The target is a plasmid replication, integration and excision activator from Actinomycetota, possibly just one domain of it. Its site here was a patch of strand surface bordered by loops.

Target sequence: MAIPRRIPIAFADAFPNGAYVLGVEQSNDFEKSRPGSPPVQERDRDSNLPMWVVRIMDADPTARTAELKVKIAAETAPVMPDPIPGTPFRPVELVDVLVIPWVDSNGSRPKQMFALRASGLRPAPPAAGRRNSGAAA

Starting minibinder, 73 residues: SEEEEQIYLIKKFNKKAKEIRSLKQARQAKKELVEALQNIKAQGREILPKLEKHFLLIYLKIEELIAFYAAMQ

This is the structural model for those sequences.
């Protein structure tokens, strides 16, 4: 038996205060990219789909990092949900969230790191609607 | 400057959020914050990246207070 290298986590468990998408851009493969040439987009090793970086703001007021990056393998750029009317804030849910632990050994001490993957984006309900009102079901 | 203006707005609305004591005050604070954000956009500007979370957290606090005071009616 082996522990999987990509660990599923429910979106609500990873982002209990919700998430807000800031932008979507290509994930570039800098090993294949050359200075002075157009960047080469990274491709997922398993699916060969193009890779995208989605910038996410975690609404947890105690989170030390203002921005997180999530990689998504998809044929086309993931579409950002619309903003809350009158604001620039774009509530989002990540679909099929995976946590990928890895060790950064480039410094004097190894560091435990975590990367995030998802299969897509979808609109999020308002923060109050994020709580499932299961009594109504 | 643009940065100084946005920092001023953050301080103003953080103070206003702490002073909310009723549903009417909470709704008014939301309206004023939204108007301030729309004014930034109308000037052809965006929220500075380093300040984005500050504005979001104020907005979410005000929404939480609206829900809290609405439940008290």
């Amino acid at each position: 038996m082996a522990i999987p290298r990509r660990i599923p986590i429910a979106f609500a468990d990873a982002f209990p205060n919700g998430a807000y998408v800031l932008g979507v851009e290509q994930s570039n493969d800098f090993e294949k990219s050359r200075p002075g040439s157009p960047p080469v987009q990274e491709r997922d090793r398993d699916s060969n789909l193009p890779m995208w970086v989605v910038r996410i703001m975690d609404a947890d007021p105690t989170a030390r990092t203002a921005e997180l990056k999530v990689k998504i393998a998809a044929e086309t750029a993931p579409v950002m949900p619309d903003p809350i009317p009158g604001t620039p804030f774009r509530p989002v849910e990540l679909v099929d969230v995976l946590v990928i632990p890895w060790v950064d050994s480039n410094g004097s001490r190894p560091k435990q790191m975590f990367a995030l993957r998802a299969s897509g984006l979808r609109p999020a309900p308002p923060a109050a609607g994020r709580r499932n009102s299961g009594a109504a079901a | 400057s643009e940065e100084e203006e946005q920092i001023y707005l953050i301080k103003k609305f953080n103070k206003k959020a702490k002073e909310i004591r009723s549903l009417k005050q909470a709704r008014q604070a939301k309206k004023e914050l939204v108007e301030a954000l729309q004014n930034i956009k109308a000037q052809g500007r965006e929220i500075l990246p380093k300040l984005e979370k500050h504005f979001l957290l104020i907005y979410l606090k005000i929404e939480e207070l609206i829900a809290f005071y609405a439940a008290m009616q």

The target's strands presented Y20, L22 and M57 near the charged R55 and E67, with loop residues at A59 to A66 and I84 to F89. The binder approached with helices 2 and 3. All structures and binding effects below were computed, and none was measured. Each variant was built on the best design so far, called the parent.

## Variant 1: positions 37, 47, 56, 57

The binder with L37→M, I47→V, L56→A and L57→R was predicted to fall far short of the parent. No reliable pose emerged. Binder L56 had rested against target Y20, M57 and F89, so alanine plausibly left a hydrophobic gap, although the other mutations could share the blame.

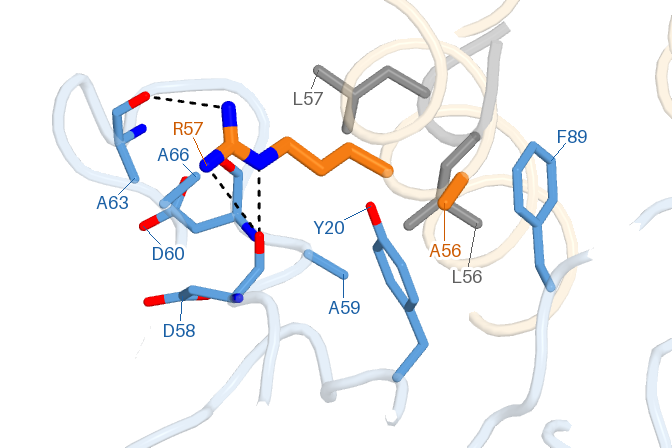
Binder L57→R and L56→A near target Y20, D60 and F89, with old side chains gray, new ones orange and target residues blue. In every panel, a dashed line is a polar contact in that particular model; some don't hold up in repeat predictions, and the text doesn't count them.

## Variant 2: position 34

Taken alone, V34→S was predicted to loosen binding. Valine had leaned on target G86, whereas serine hydrogen-bonded to its backbone, and binder L37 gained contact with target P88. A hydrogen bond has to compete with water, so it may have been worth less than the nonpolar contact it replaced.

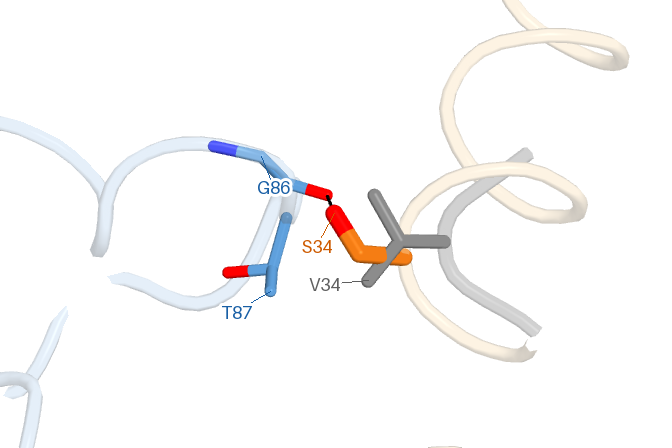
Binder V34→S beside target G86 and T87.

## Variant 3: positions 37, 52, 55, 56

In the prediction, L37→Y, E52→D, F55→N and L56→I together seemed highly unfavorable to binding. The contacts did not explain this well: positions 37, 55 and 56 kept their target partners, and binder K53 even added a hydrogen bond to the backbone of target A63.

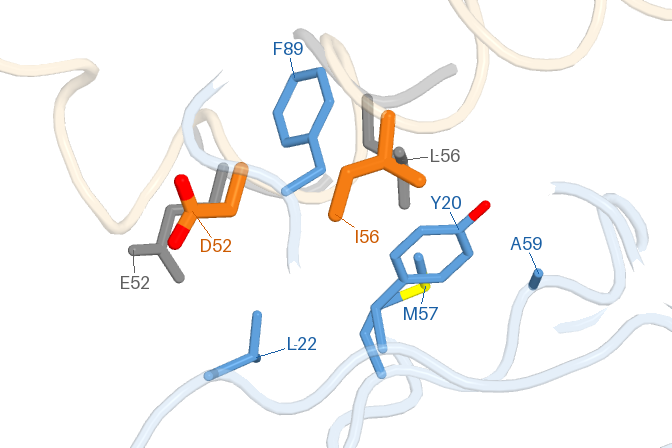
Binder L56→I and E52→D with target Y20, L22, M57 and F89.

## Variant 4: positions 38, 55, 56, 60

With Q38→M, F55→W, L56→P and L60→F, the complex was expected to be much less stable. The binder could not be placed with confidence. Proline lacks the backbone NH needed for helical hydrogen bonding and may have distorted helix 3 where it met target Y20, M57 and F89, but it was not tested alone.

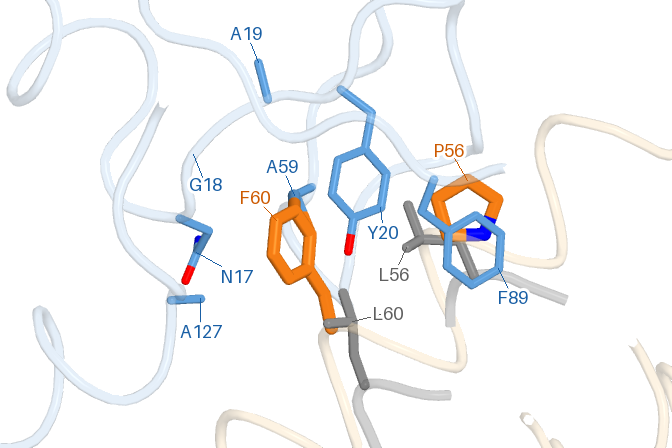
Binder L56→P and L60→F near target Y20, A59 and F89.

## Variant 5: positions 37, 38, 52, 56

The binder carrying L37→F, Q38→L, E52→R and L56→M roughly matched the parent in predicted binding and was not kept. Binder F37 and M56 preserved the old hydrophobic contacts, adding target P88 and A59 respectively. Binder R52 lay against target M57 and formed a salt bridge with E67, but approached the target's like-charged R55. Meanwhile, binder L38 only grazed target G86, and I47 lost target F89. Gains and losses may have cancelled.

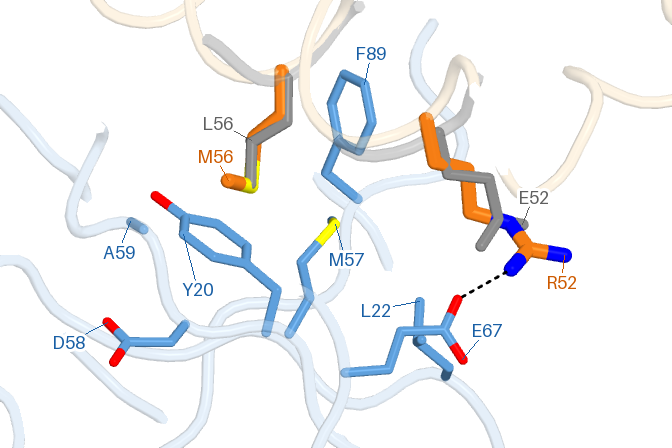
Binder L56→M and E52→R with target Y20, M57, E67 and F89.

## Variant 6: positions 37, 52, 53, 57

As a set, L37→N, E52→K, K53→M and L57→V gave far weaker predicted binding, with no trustworthy pose. Binder K53 had hydrogen-bonded to the backbone of target D58 and D60, which a methionine side chain cannot do. Asparagine also put a polar group where leucine had met target T87 and F89. Either could have contributed.

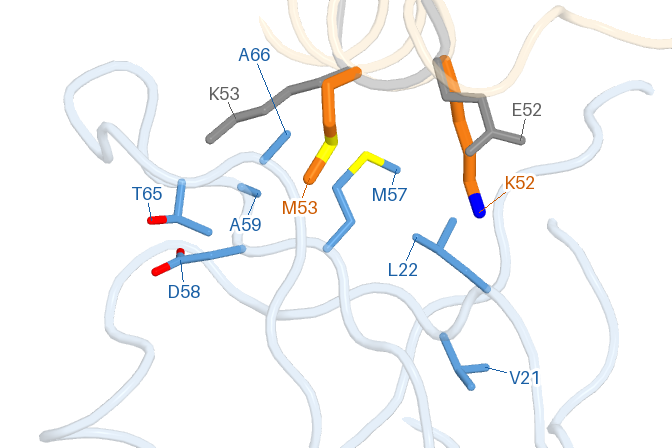
Binder K53→M and E52→K laid onto the parent's pose, near target L22, M57 and D58.

## Variant 7: positions 37, 53, 55, 57

Placed in the parent, L37→V, K53→Y, F55→W and L57→Y appeared very damaging to modelled binding. The pose was uncertain. Tyrosines may have been too bulky beside the target loop around P61, and the lysine that had bonded to the backbone there was gone again.

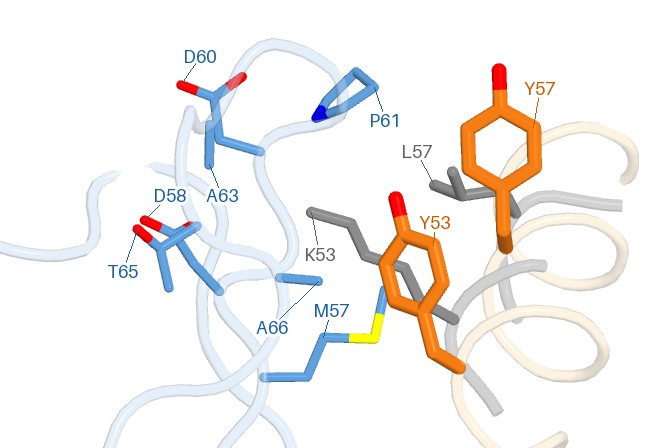
Binder K53→Y and L57→Y near target M57, D58, D60 and P61.

## Variant 8: positions 34, 56, 57, 60

Once the binder acquired V34→N, L56→S, L57→Y and L60→I, the computed complex was far less stable. No dependable arrangement was found. A small, polar serine would be a poor cover for target Y20, M57 and F89, though its effect could not be separated from the rest.

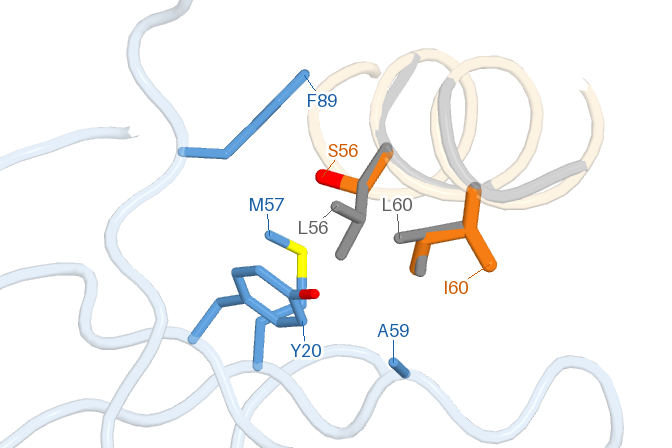
Binder L60→I and L56→S overlaid on the parent's pose, with target Y20, M57 and F89.

## Variant 9: position 52

The binder with E52→L was predicted to outbind the parent. Glutamate had only brushed target L22, M57 and F89, while leucine settled against M57 and F89, although binder I47 lost its contact with the latter. The likely benefit was replacing a carboxylate, which is costly to strip of water, with a side chain suited to this nonpolar patch. This variant became the parent.

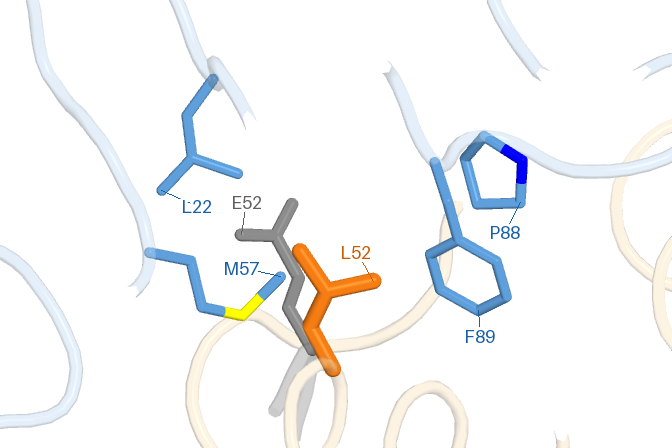
Binder E52→L among target L22, M57, P88 and F89.

## Variant 10: positions 37, 52, 55, 59

Taken together, L37→I, L52→M, F55→M and Y59→D were predicted to weaken binding greatly. Binder M52 reached further, to target L22 and P88, and M55 engaged target F89. However, position 59 lost target I84 and T87, and position 37 also lost T87. Trading an aromatic ring for a short acid against that loop may have outweighed the additions.

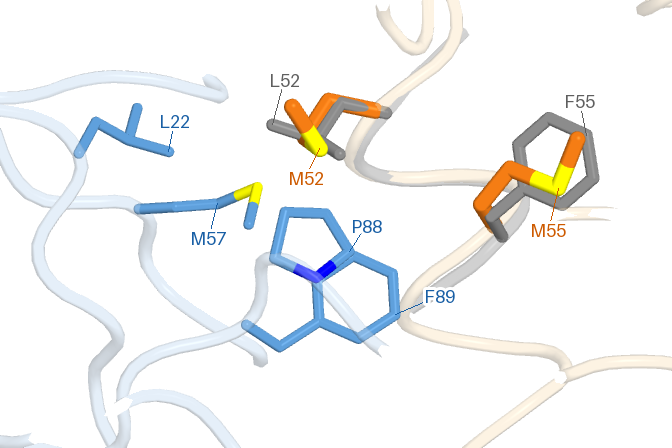
Binder L52→M and F55→M with target L22, M57, P88 and F89.

## Variant 11: position 49

On its own, P49→V appeared strongly unfavorable to predicted binding. Neither residue made a lasting target contact from this spot early in helix 3, yet the pose shifted. Binder Q38 lost target G86, L52 lost target F89, and K53 lost target M57. The effect was presumably indirect, through how the binder sat.

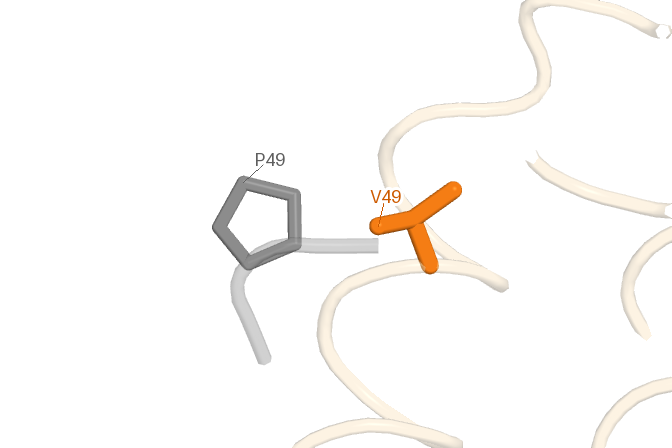
Binder P49→V, with the old binder laid onto the new pose and no target residue near enough to draw.

## Variant 12: position 21

With R21→K, the complex was expected to be about as stable as before. This binder loop position had no consistent target contact in either form, and the positive charge was preserved. The mutation was not carried forward.

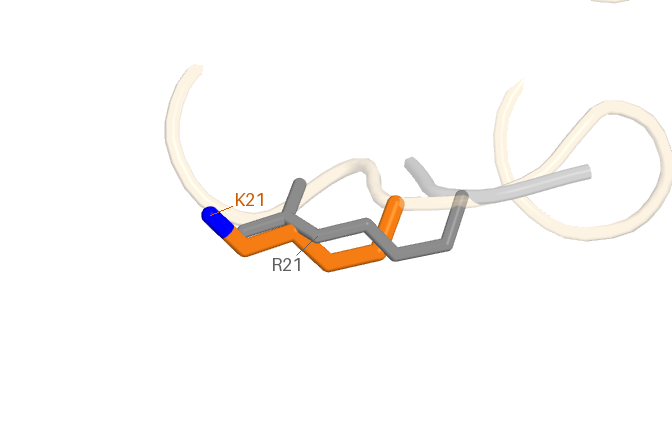
Binder R21→K, with no target residue close enough to show.

## Variant 13: positions 55, 57, 59, 63

The binder with F55→I, L57→A, Y59→W and E63→Q badly underperformed the parent in the prediction. Although binder I55 engaged target F89, A57 no longer reached target P61, W59 lost target I84, and K53 came off target M57. Binder position 63 stayed out of steady contact. Thinner coverage of both target loops was a plausible cause.

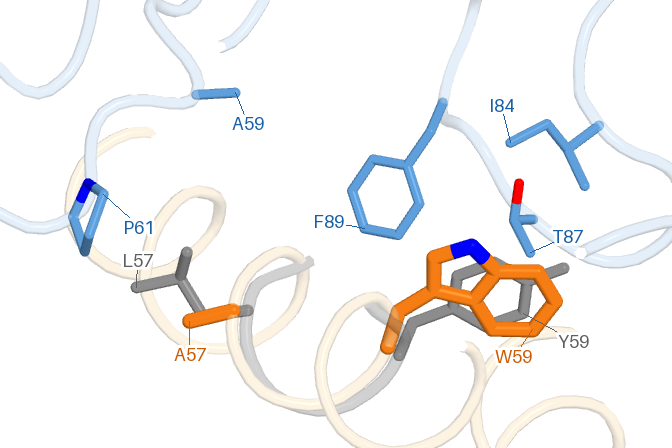
Binder Y59→W and L57→A near target P61, I84, T87 and F89.

## Variant 14: positions 28, 34, 45, 49

In combination, Q28→K, V34→I, R45→Q and P49→V were predicted to tighten binding, and all four entered the new parent. Binder I34 kept the contact with target G86, V49 now rested on target L22 and A66, and positions 28 and 45 still made no sustained contact.

P49→V alone had been very harmful in variant 11, so its effect evidently depended on context. The accompanying mutations may have helped seat the binder so that valine could reach the target, but none could be credited individually.

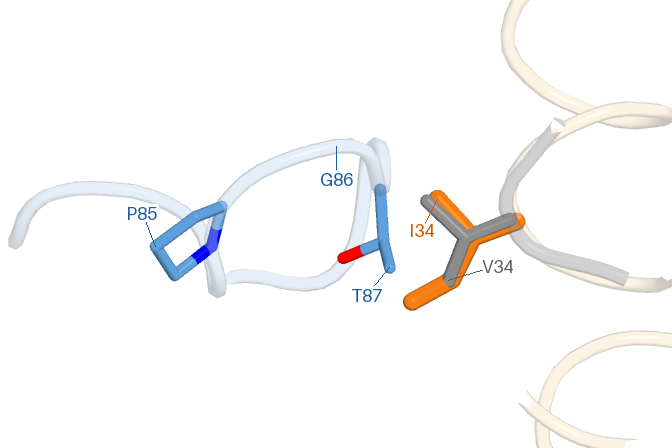
Binder V34→I beside target P85, G86 and T87.

## Variant 15: position 49

Introducing V49→Y seemed severely detrimental to computed binding and left no convincing pose. Valine had sat against target L22 and A66, where there may have been too little room for an aromatic ring.

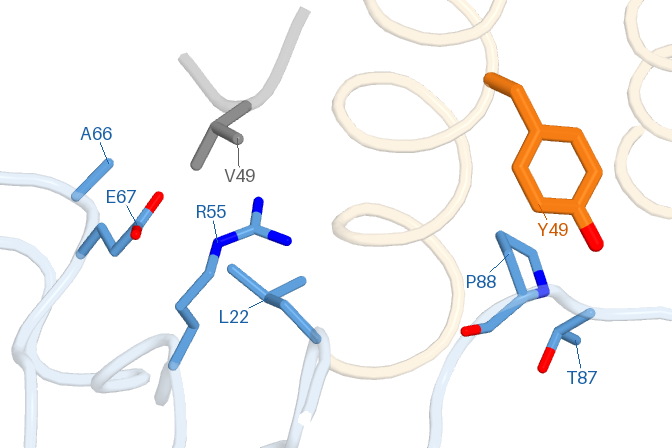
Binder V49→Y laid onto the parent's pose, near target L22, R55, A66 and E67.

## Variant 16: position 49

With V49→A instead, the modelled complex was about as stable as the parent's. Alanine traded target L22 and A66 for E67, while binder K50 picked up target A66. Valine's particular contacts therefore looked dispensable, although the parent kept V49.

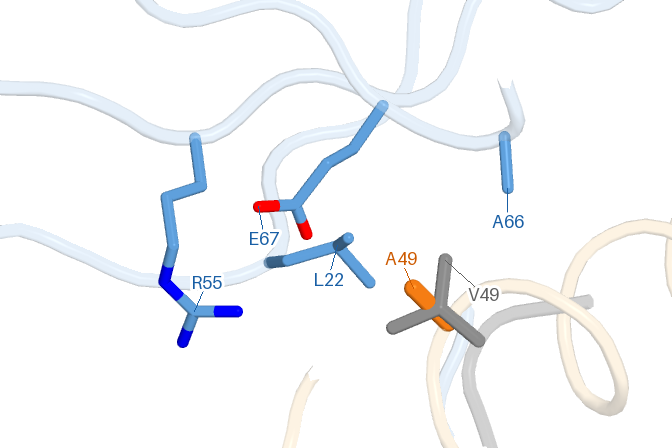
Binder V49→A with target L22, R55, A66 and E67.

## Variant 17: positions 37, 49, 57, 59

The binder bearing L37→Q, V49→I, L57→M and Y59→F was predicted to trail the parent by a wide margin. Binder M57 and F59 retained their partners, and I49 exchanged target L22 for E67. On helix 2, Q37 lost target F89 and I34 lost target G86. That suggested a weakened hold on this loop, without isolating the glutamine as the cause.

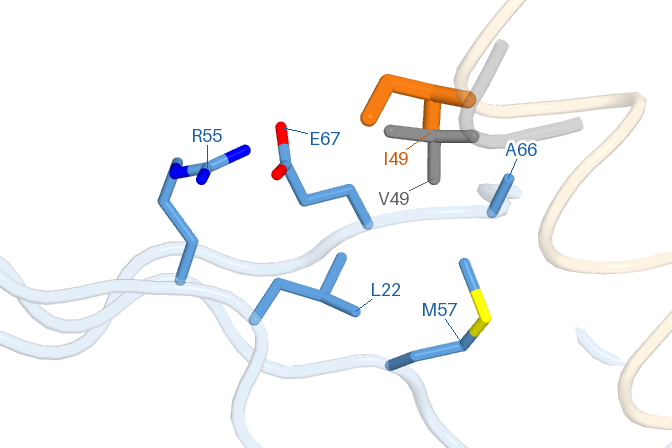
Binder V49→I near target L22, M57, A66 and E67.

## Variant 18: position 55

Taken alone, the F55→R variant was expected to bind far less tightly, and its placement was unreliable. Binder F55 had only skimmed target F89 in the parent, so direct contact hardly explained the size of the loss. Phenylalanine may have supported the binder's own packing, or a charge may have been poorly tolerated beside the hydrophobic interface.

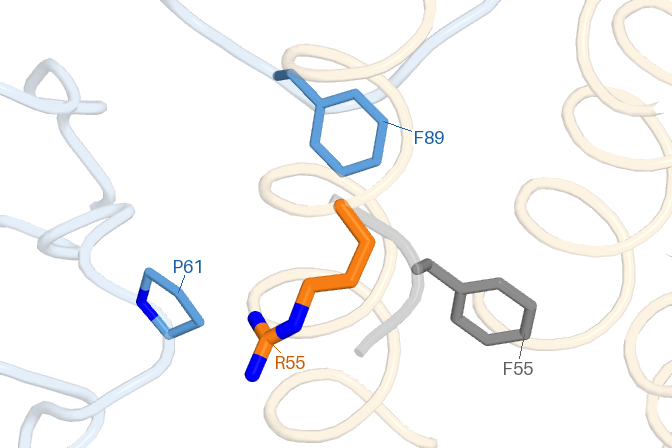
Binder F55→R overlaid on the parent's pose, with target P61 and F89.

## The final design and what the target favored

The best design overall was variant 14, which carried Q28→K, V34→I, R45→Q, P49→V and E52→L. It was predicted to bind better than the start, with a confidently modelled interface.

Final sequence: SEEEEQIYLIKKFNKKAKEIRSLKQARKAKKELIEALQNIKAQGQEILVKLLKHFLLIYLKIEELIAFYAAMQ

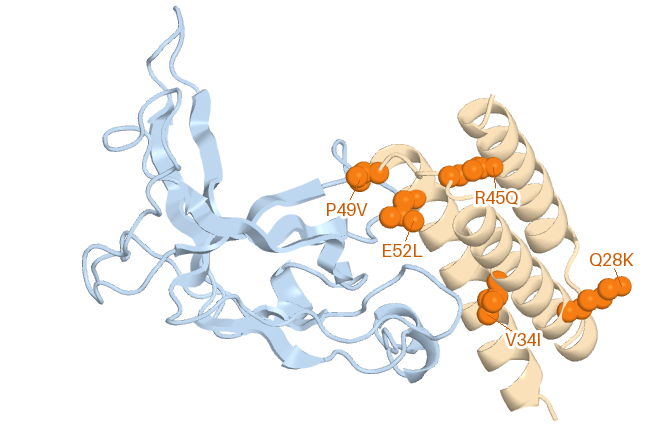
The whole final complex, with the target pale blue, the binder pale orange and side chains that differ from the start as orange spheres.

The predictions favored a hydrophobic face on binder helix 3, with L52, L56 and L60 together covering target Y20, M57 and F89. Leucine in place of glutamate at 52 was the only gain traced to a single mutation. Around that face, binder K53 hydrogen-bonded to the backbone of target D58 and D60, binder L57 met target A59 and P61, and binder Y59 spanned target I84, T87 and F89. Keeping a lysine, an aliphatic residue and an aromatic ring at those positions looked sensible, though they were only ever changed alongside others.

On helix 2, the models favored nonpolar side chains at 34 and 37, against target G86 and F89, with binder Q38 also touching G86. At binder position 49, valine or alanine served in the final background.

The single mutations argued against serine at 34, tyrosine at 49, arginine at 55, and P49→V without its companion mutations. More tentatively, the combined variants argued against small residues or proline at 56, polar residues at 37, and an acid at 59.